Designing a minibinder against YxeP

The target is the putative hydrolase YxeP from Clostridium.

Target sequence: MEEEEIKKLKELVCSTIEKNAEKIINFSKSVEKEPELGFKEEKTSKKVKNIFDEIGLRYRDGLALTGVKAKLKDQCEGVNVAVLGELDAVICRGNKNSNPETGAAHTCGHHLQLGALIGAAVGLKLSGISDKLDGNVTFFCGTFRGMY

Starting binder: GYKEYRFRFNVRGEPVTARVYQQEPMSEDAINMTKFVVSETFDVDIPDVKLIEWEFVRFVDDSEGLPGFFMIIPIQRNQ

Backbone model:
């Protein structure tokens, strides 16, 4: 693949992300406003699955209770790039966005990390470039300490 | 910025290499996450993913963006 073609594909993905920026930003803000502790991230996991449903990305859920896995392409071929996003918040009762019952808050920035994963999924899926890639991308969302 | 690591696994008798990119030094948690991703990639149980070795490769100078890490795992067919 020529360097100029790669540049055009990157621009198409970035343009697709920009076109959907409000959705991606609102996703991240929604996660920040509803923080959940590890293995109890039912709402956060549902928000991820809702985006995957909307963009037509198939996924498997129930990984260590709340985790979600989605592949950009249905079949494995070539290099697989795994992109990881963490669902969990931590206890920080002094935070303005903390959950009043659990004390959970996204003070470690996992809502932004997860937002970046969602942005990549939206951009790669909706730009239509997946068949031009020589490999696959897999999106893993979870409480990773509990997945192993 | 990001650091590049190389992992070598044996997965049910097959060699598998993974490149891991993260900002932190290598840790047991990162090794275990890598094993999990490999197990999910090849649809095997985690104990079937046997770590042979890992090594630090280089600093990645052009790495930008939010904290996180990703892996590159070659998908090999048994043929």
């Amino acid at each position: 693949m020529e360097e100029e073609e790669i540049k055009k594909l990157k621009e198409l993905v970035c343009s697709t992300i920009e076109k959907n920026a409000e959705k991606i930003i609102n996703f991240s803000k929604s996660v920040e406003k509803e923080p959940e502790l590890g293995f109890k991230e039912e709402k956060t996991s549902k928000k991820v699955k809702n985006i995957f449903d909307e963009i037509g990305l198939r996924y498997r859920d129930g990984l260590a209770l709340t985790g979600v896995k989605a592949k950009l392409k249905d079949q494995c071929e070539g290099v697989n790039v795994a992109v990881l996003g963490e669902l969990d918040a931590v206890i920080c009762r002094g935070n303005k966005n903390s959950n009043p019952e659990t004390g959970a808050a996204h003070t470690c920035g996992h809502h932004l990390q997860l937002g970046a994963l969602i942005g990549a999924a939206v951009g790669l899926k909706l730009s239509g470039i997946s068949d031009k890639l020589d490999g696959n991308v897999t999106f893993f969302c979870g409480t990773f300490r509990g997945m192993y | 910025g990001y650091k590049e690591y190389r992992f070598r696994f044996n997965v049910r008798g097959e060699p598998v290499t993974a490149r891991v990119y993260q900002q932190e030094p290598m840790s047991e948690d990162a090794i275990n996450m890598t094993k999990f991703v490999v197990s999910e990639t090849f649809d095997v149980d985690i104990p079937d993913v046997k770590l042979i070795e890992w090594e630090f490769v280089r600093f990645v100078d052009d790495s930008e963006g939010l904290p996180g890490f990703f892996m590159i795992i070659p998908i090999q067919r048994n043929q």

All structures and binding changes here are computed predictions, not measurements.

Step 1. Are D29E and E40A harmful or helpful to the complex?

Prediction: Very harmful. In the binder's first helix, D29 rests against target R145 and Y148, while E40 forms salt bridges with target R60 and K69. Alanine cannot form such bridges, a plausible cause, but the variant cannot be placed reliably on the target. The starting binder remains the template, the best design so far.

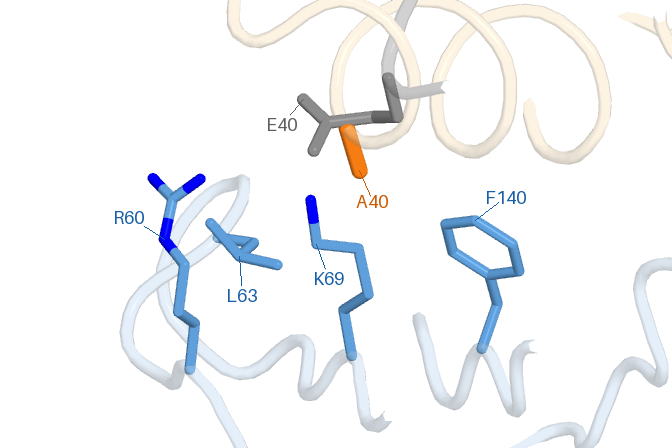
E40A beside target R60, K69 and F140, with the old side chain gray, the new one orange and target residues blue. Each close-up shows one of several predicted models, with close polar atoms joined by dashes; the text counts only contacts that most of the models share.

Step 2. If the template acquires V37Y and F69L, which way does binding move?

Prediction: Downward, most likely. Binder helix position 37 still touches target L84 and F140, and loop residue L69 adds a backbone hydrogen bond with target L84 and contact with F144. These contacts do not explain the decline, and both mutations are dropped.

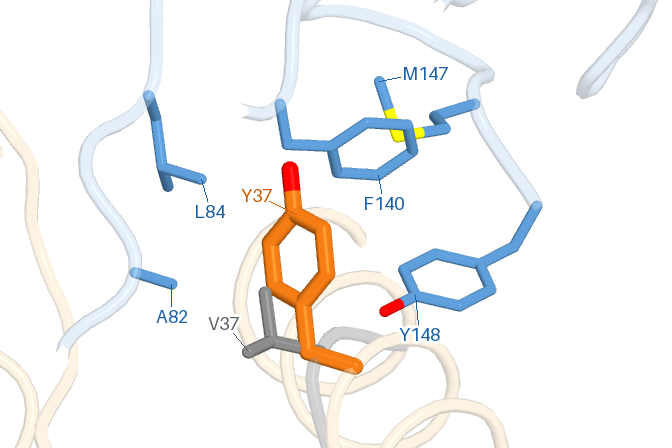
V37Y near target A82, L84 and F140.

Step 3. What do M33E and F36Y do to complex formation?

Prediction: They disfavour it. Binder helix position 33 trades target L84 for hydrogen bonds with R145 and Y148, while Y36 keeps target F140 and adds M147. The binder shifts, and its M71 loses a backbone bond with target A82. A charge may suit this greasy patch poorly, though either mutation could be responsible.

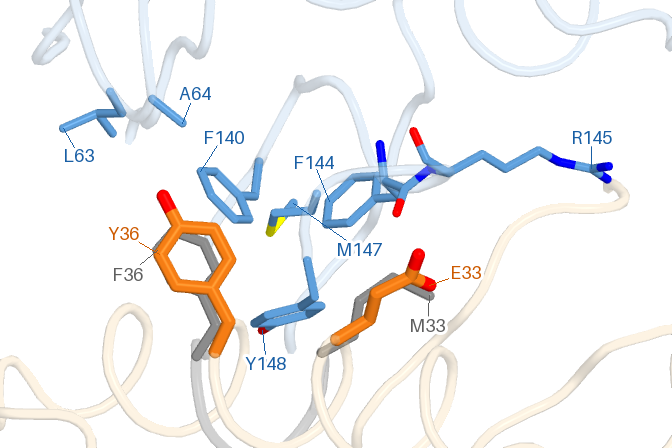
M33E and F36Y among target F140, F144, R145, M147 and Y148.

Step 4. With F42Y and F69N, would the binder hold the target more firmly?

Prediction: Yes, more firmly. Binder helix position 42 makes no lasting contact before or after. In the loop, N69 stays against target L84 and adds a backbone bond to it, while binder M33 gains target M147. Leucine makes the same bond in step 2, so that bond alone does not ensure a gain. Both mutations enter the template.

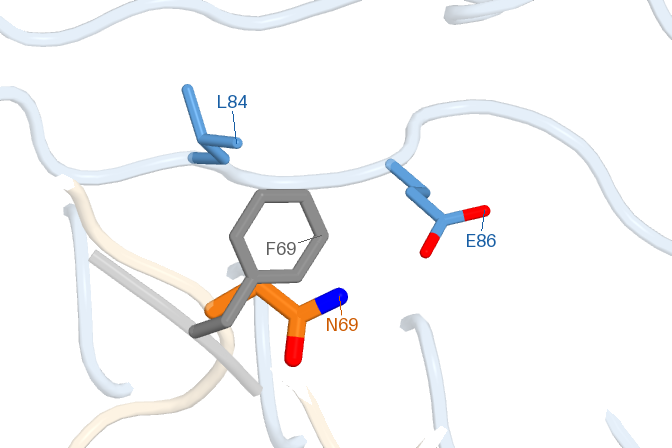
F69N beside target L84 and E86.

Step 5. Is P74V likely to strengthen binding?

Prediction: Yes, likely. In the binder's fourth strand, proline only grazes target G78 and V79, whereas valine sits against V81. The binder repositions, giving up backbone bonds from N69 to target L84 and from M71 to target A82, as its F70 gains target V83. Valine favours strands and has the backbone NH that proline lacks, which may explain the benefit. The template takes V74.

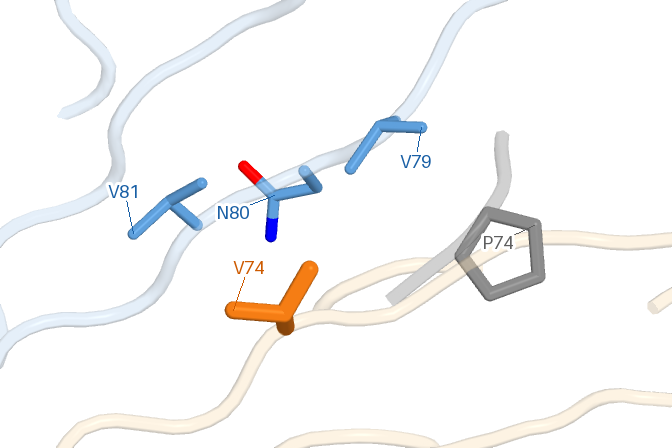
P74V near target V79, N80 and V81, with the old binder laid onto the new pose.

Step 6. Do E40Y and F70L leave affinity intact?

Prediction: No, it drops sharply. Binder Y40 touches target K69 and F140 but forfeits the salt bridges with R60 and K69. In the binder loop, L70 keeps target V83, Q113 and A116 and loses L117. Given step 1, the missing charge is the likelier cause.

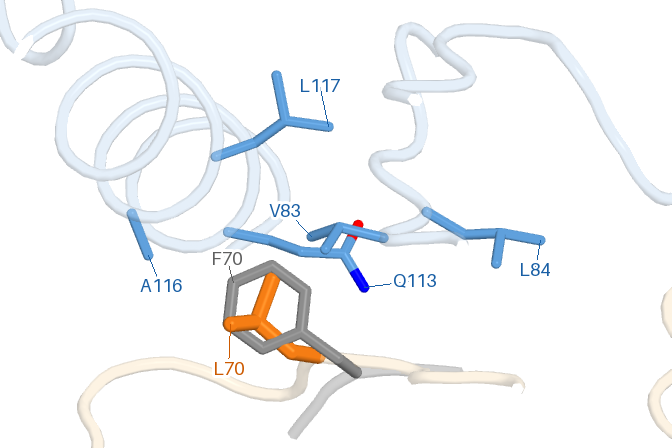
F70L beside target V83, Q113, A116 and L117.

Step 7. Do E40T and I75V help or harm the complex?

Prediction: They harm it. Binder T40, short and uncharged, loses both salt bridges and only skims the target. Strand position 75 keeps its backbone bond with target N80, while binder V37 loses target L84. Suspicion again falls on removing the glutamate.

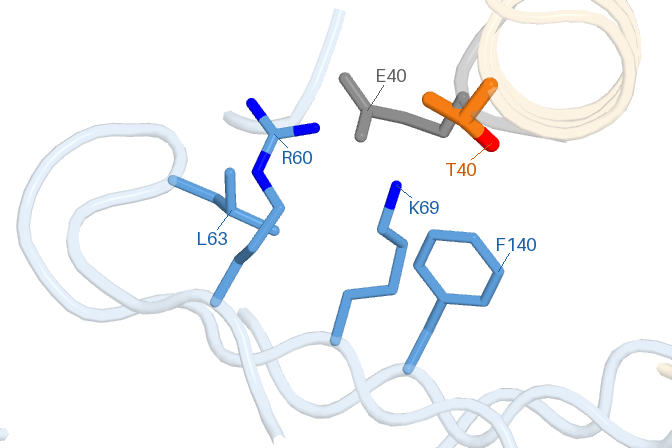
E40T near target R60, K69 and F140.

Step 8. Which way does binding go if the template gains D29I?

Prediction: Probably nowhere. Binder D29 hydrogen bonds to target Y148, whereas isoleucine leans on R145, and binder M33 loses target L84. That hydrogen bond appears replaceable, but with no gain the template keeps D29.

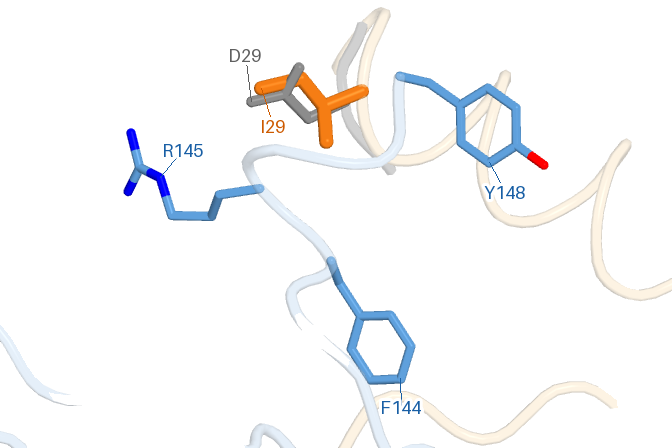
D29I beside target F144, R145 and Y148.

Step 9. How does F70Y affect complex formation?

Prediction: It is essentially unaffected. Binder F70 lies against target V83, Q113, A116 and L117. Tyrosine instead meets L84, E86 and F144, with a backbone bond to L84. The new contacts may offset those lost, and the template stays as it is.

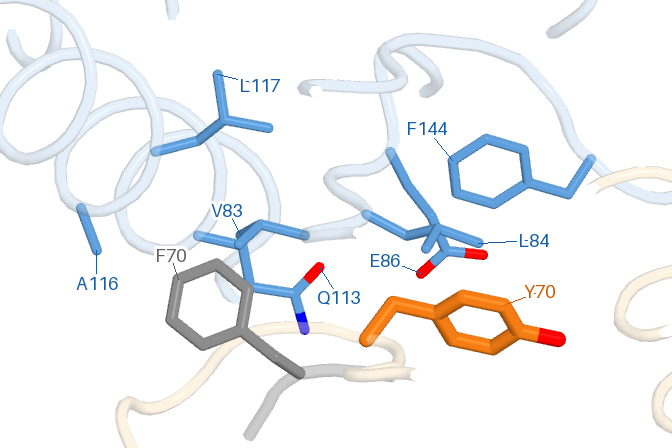
F70Y among target V83, L84, E86, Q113, L117 and F144.

Step 10. Would D29Q and F70I give the binder a firmer hold?

Prediction: No, about as firm as before. Binder Q29 exchanges target Y148 for R145, as isoleucine does. Binder I70 keeps target V83 and Q113, gaining L84 in place of A116 and L117. Both positions seem to allow some variety, and neither mutation is kept.

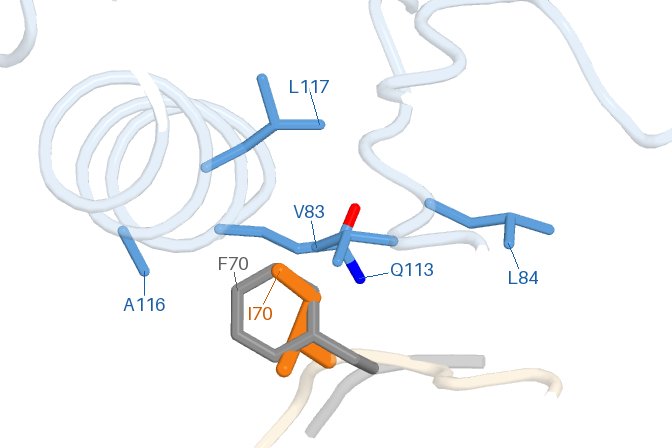
F70I near target V83, L84 and Q113.

Step 11. Is I46G likely to tighten binding?

Prediction: No, it is probably neutral. Neither residue at this binder loop position touches the target consistently, which may be why it matters little. Binder D43 gains salt bridges with target K69 and K71 without evident benefit, and the template keeps I46.

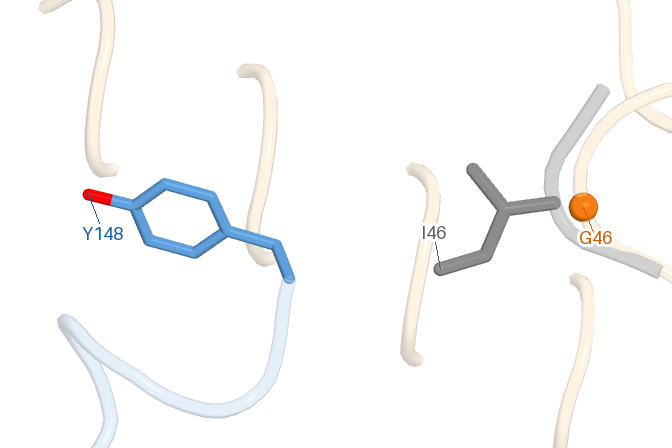
I46G with target Y148.

Step 12. Is affinity unchanged by F70L and I75V?

Prediction: No, it increases. Binder L70 retains target V83, Q113, A116 and L117, V75 retains the backbone bond with target N80, and V37 gains target A82. Smaller hydrophobic side chains may let the binder settle better, though neither is tested alone. Both join the template, and their success together points to position 40 as the trouble in steps 6 and 7.

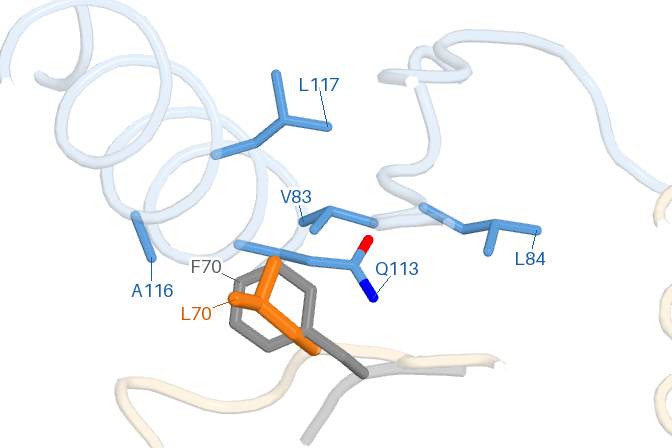
F70L among target V83, Q113, A116 and L117.

Step 13. Is I73E helpful or harmful to the complex?

Prediction: Very harmful. Binder strand residue I73 pairs its backbone with target A82 and lays its side chain on L84. Glutamate does neither, touching V81 instead. The binder shifts, and its L70 loses target V83. A charge probably fits badly against this nonpolar stretch of the target's strand.

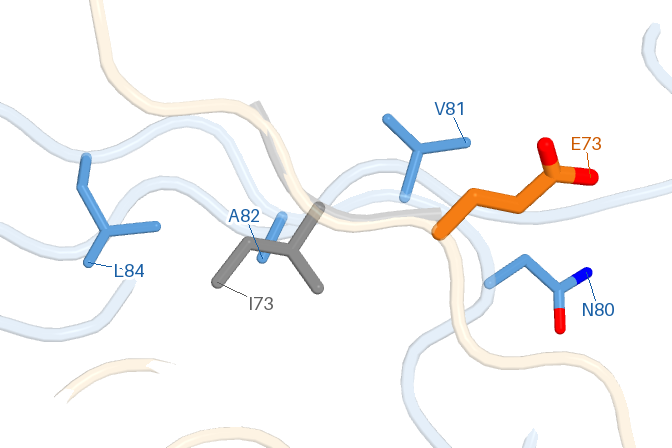
I73E beside target V81, A82 and L84.

Step 14. If the template takes on F36D and M71Q, where does binding head?

Prediction: Downward, most likely. Binder F36 covers target F140 and M147, whereas aspartate finds no stable partner. Binder strand residue Q71 preserves the backbone bond with target L84 but loses methionine's packing there. Both mutations remove hydrophobic contact, so either may contribute.

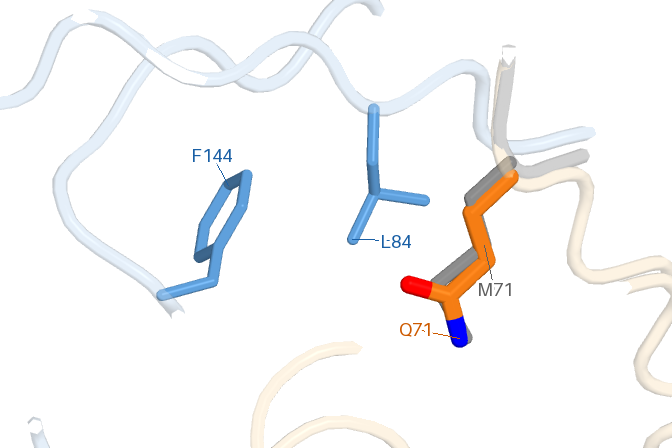
M71Q near target L84 and F144.

Step 15. What is the effect of L70K and V75L on complex formation?

Prediction: It is disfavoured. Binder K70 leaves the patch around target V83 and L117 for L84 and a salt bridge with E86, while L75 keeps the backbone bond with target N80. The binder helix loses links from V37, E40 and T41 to target A82, R60 and N80, respectively. The new bridge apparently cannot repay these losses.

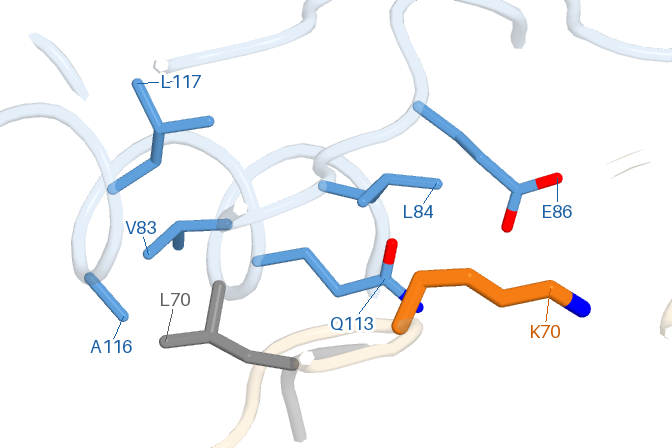
L70K among target V83, L84, E86 and L117.

Step 16. Would the binder grip more firmly with F36L and Q76M?

Prediction: No, far less firmly. Binder L36 reaches target M147 but no longer F140, and binder L70 loses target L117. Strand position 76 touches target V79 either way. Losing the aromatic ring is a plausible cause, but the pair containing F36D costs less, so Q76M may share the blame.

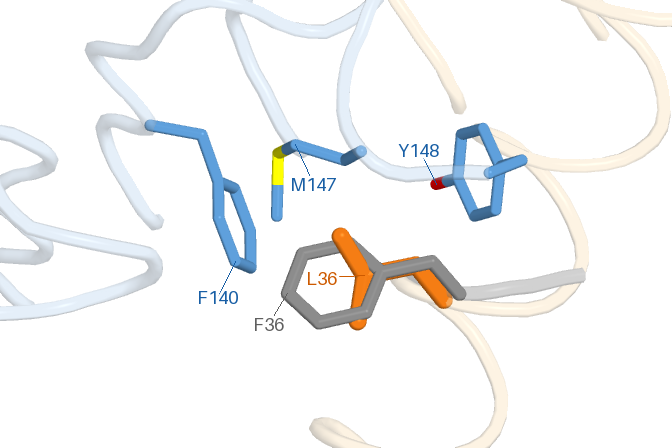
F36L beside target F140, M147 and Y148.

Step 17. Is V75P likely to make binding stronger?

Prediction: No, it probably weakens it greatly. Binder P75 touches target G78 and loses the backbone bond with N80, plausibly because proline has no NH to donate and distorts strands. The binder shifts, pulling its V37 off target A82 and L84. New salt bridges from binder D43 to target K69 and K71 do not compensate.

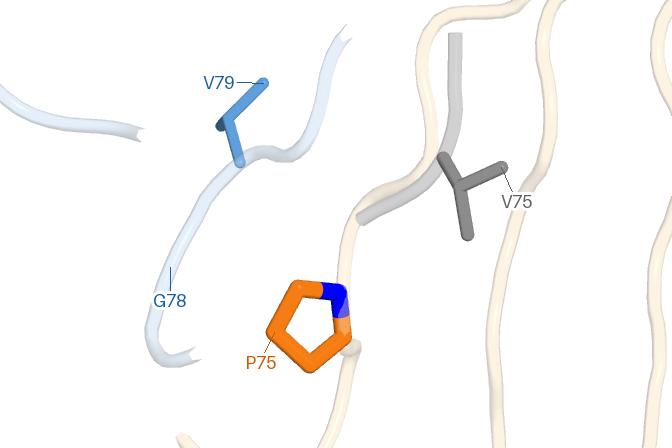
V75P near target G78 and V79, with the old binder laid onto the new pose.

The best design is the template from step 12, carrying F42Y, F69N, F70L, P74V and I75V. It is predicted to bind far better than the starting binder, and its interface is modelled with confidence.

Final binder: GYKEYRFRFNVRGEPVTARVYQQEPMSEDAINMTKFVVSETYDVDIPDVKLIEWEFVRFVDDSEGLPGNLMIIVVQRNQ

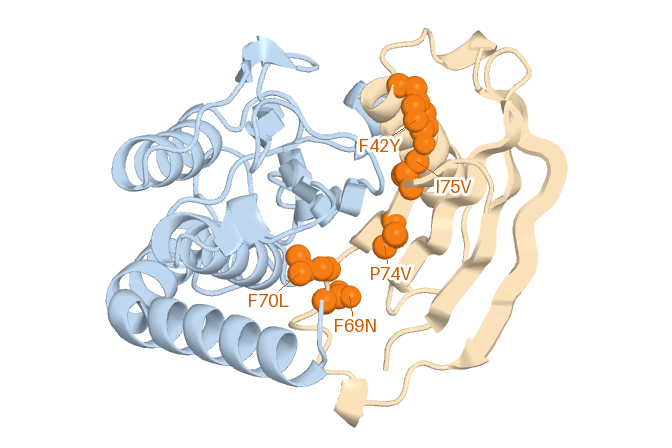
The final complex, with the target pale blue, the binder pale orange and side chains that differ from the start as orange spheres.

The predictions favour a binder that meets this target with a strand and a helix. The backbones of binder M71, I73 and V75 pair with target L84, A82 and N80. Hydrophobic side chains suit this strand, with M71 and I73 against target L84 and V74 against V81. Proline at 74 or 75 and glutamate at 73 are best avoided. In the preceding loop, binder L70 suits the patch around target V83 and L117, whereas the variant with lysine there fares worse.

On the binder helix, the predictions favour glutamate at 40 facing target R60 and K69, phenylalanine at 36 against F140 and M147, and nonpolar M33 and V37 alongside. Every variant replacing one of these is predicted to bind worse, although each also carries a second mutation. Binder positions 29 and 46 appear more forgiving, and extra salt bridges seem a poor trade for hydrophobic packing or backbone pairing.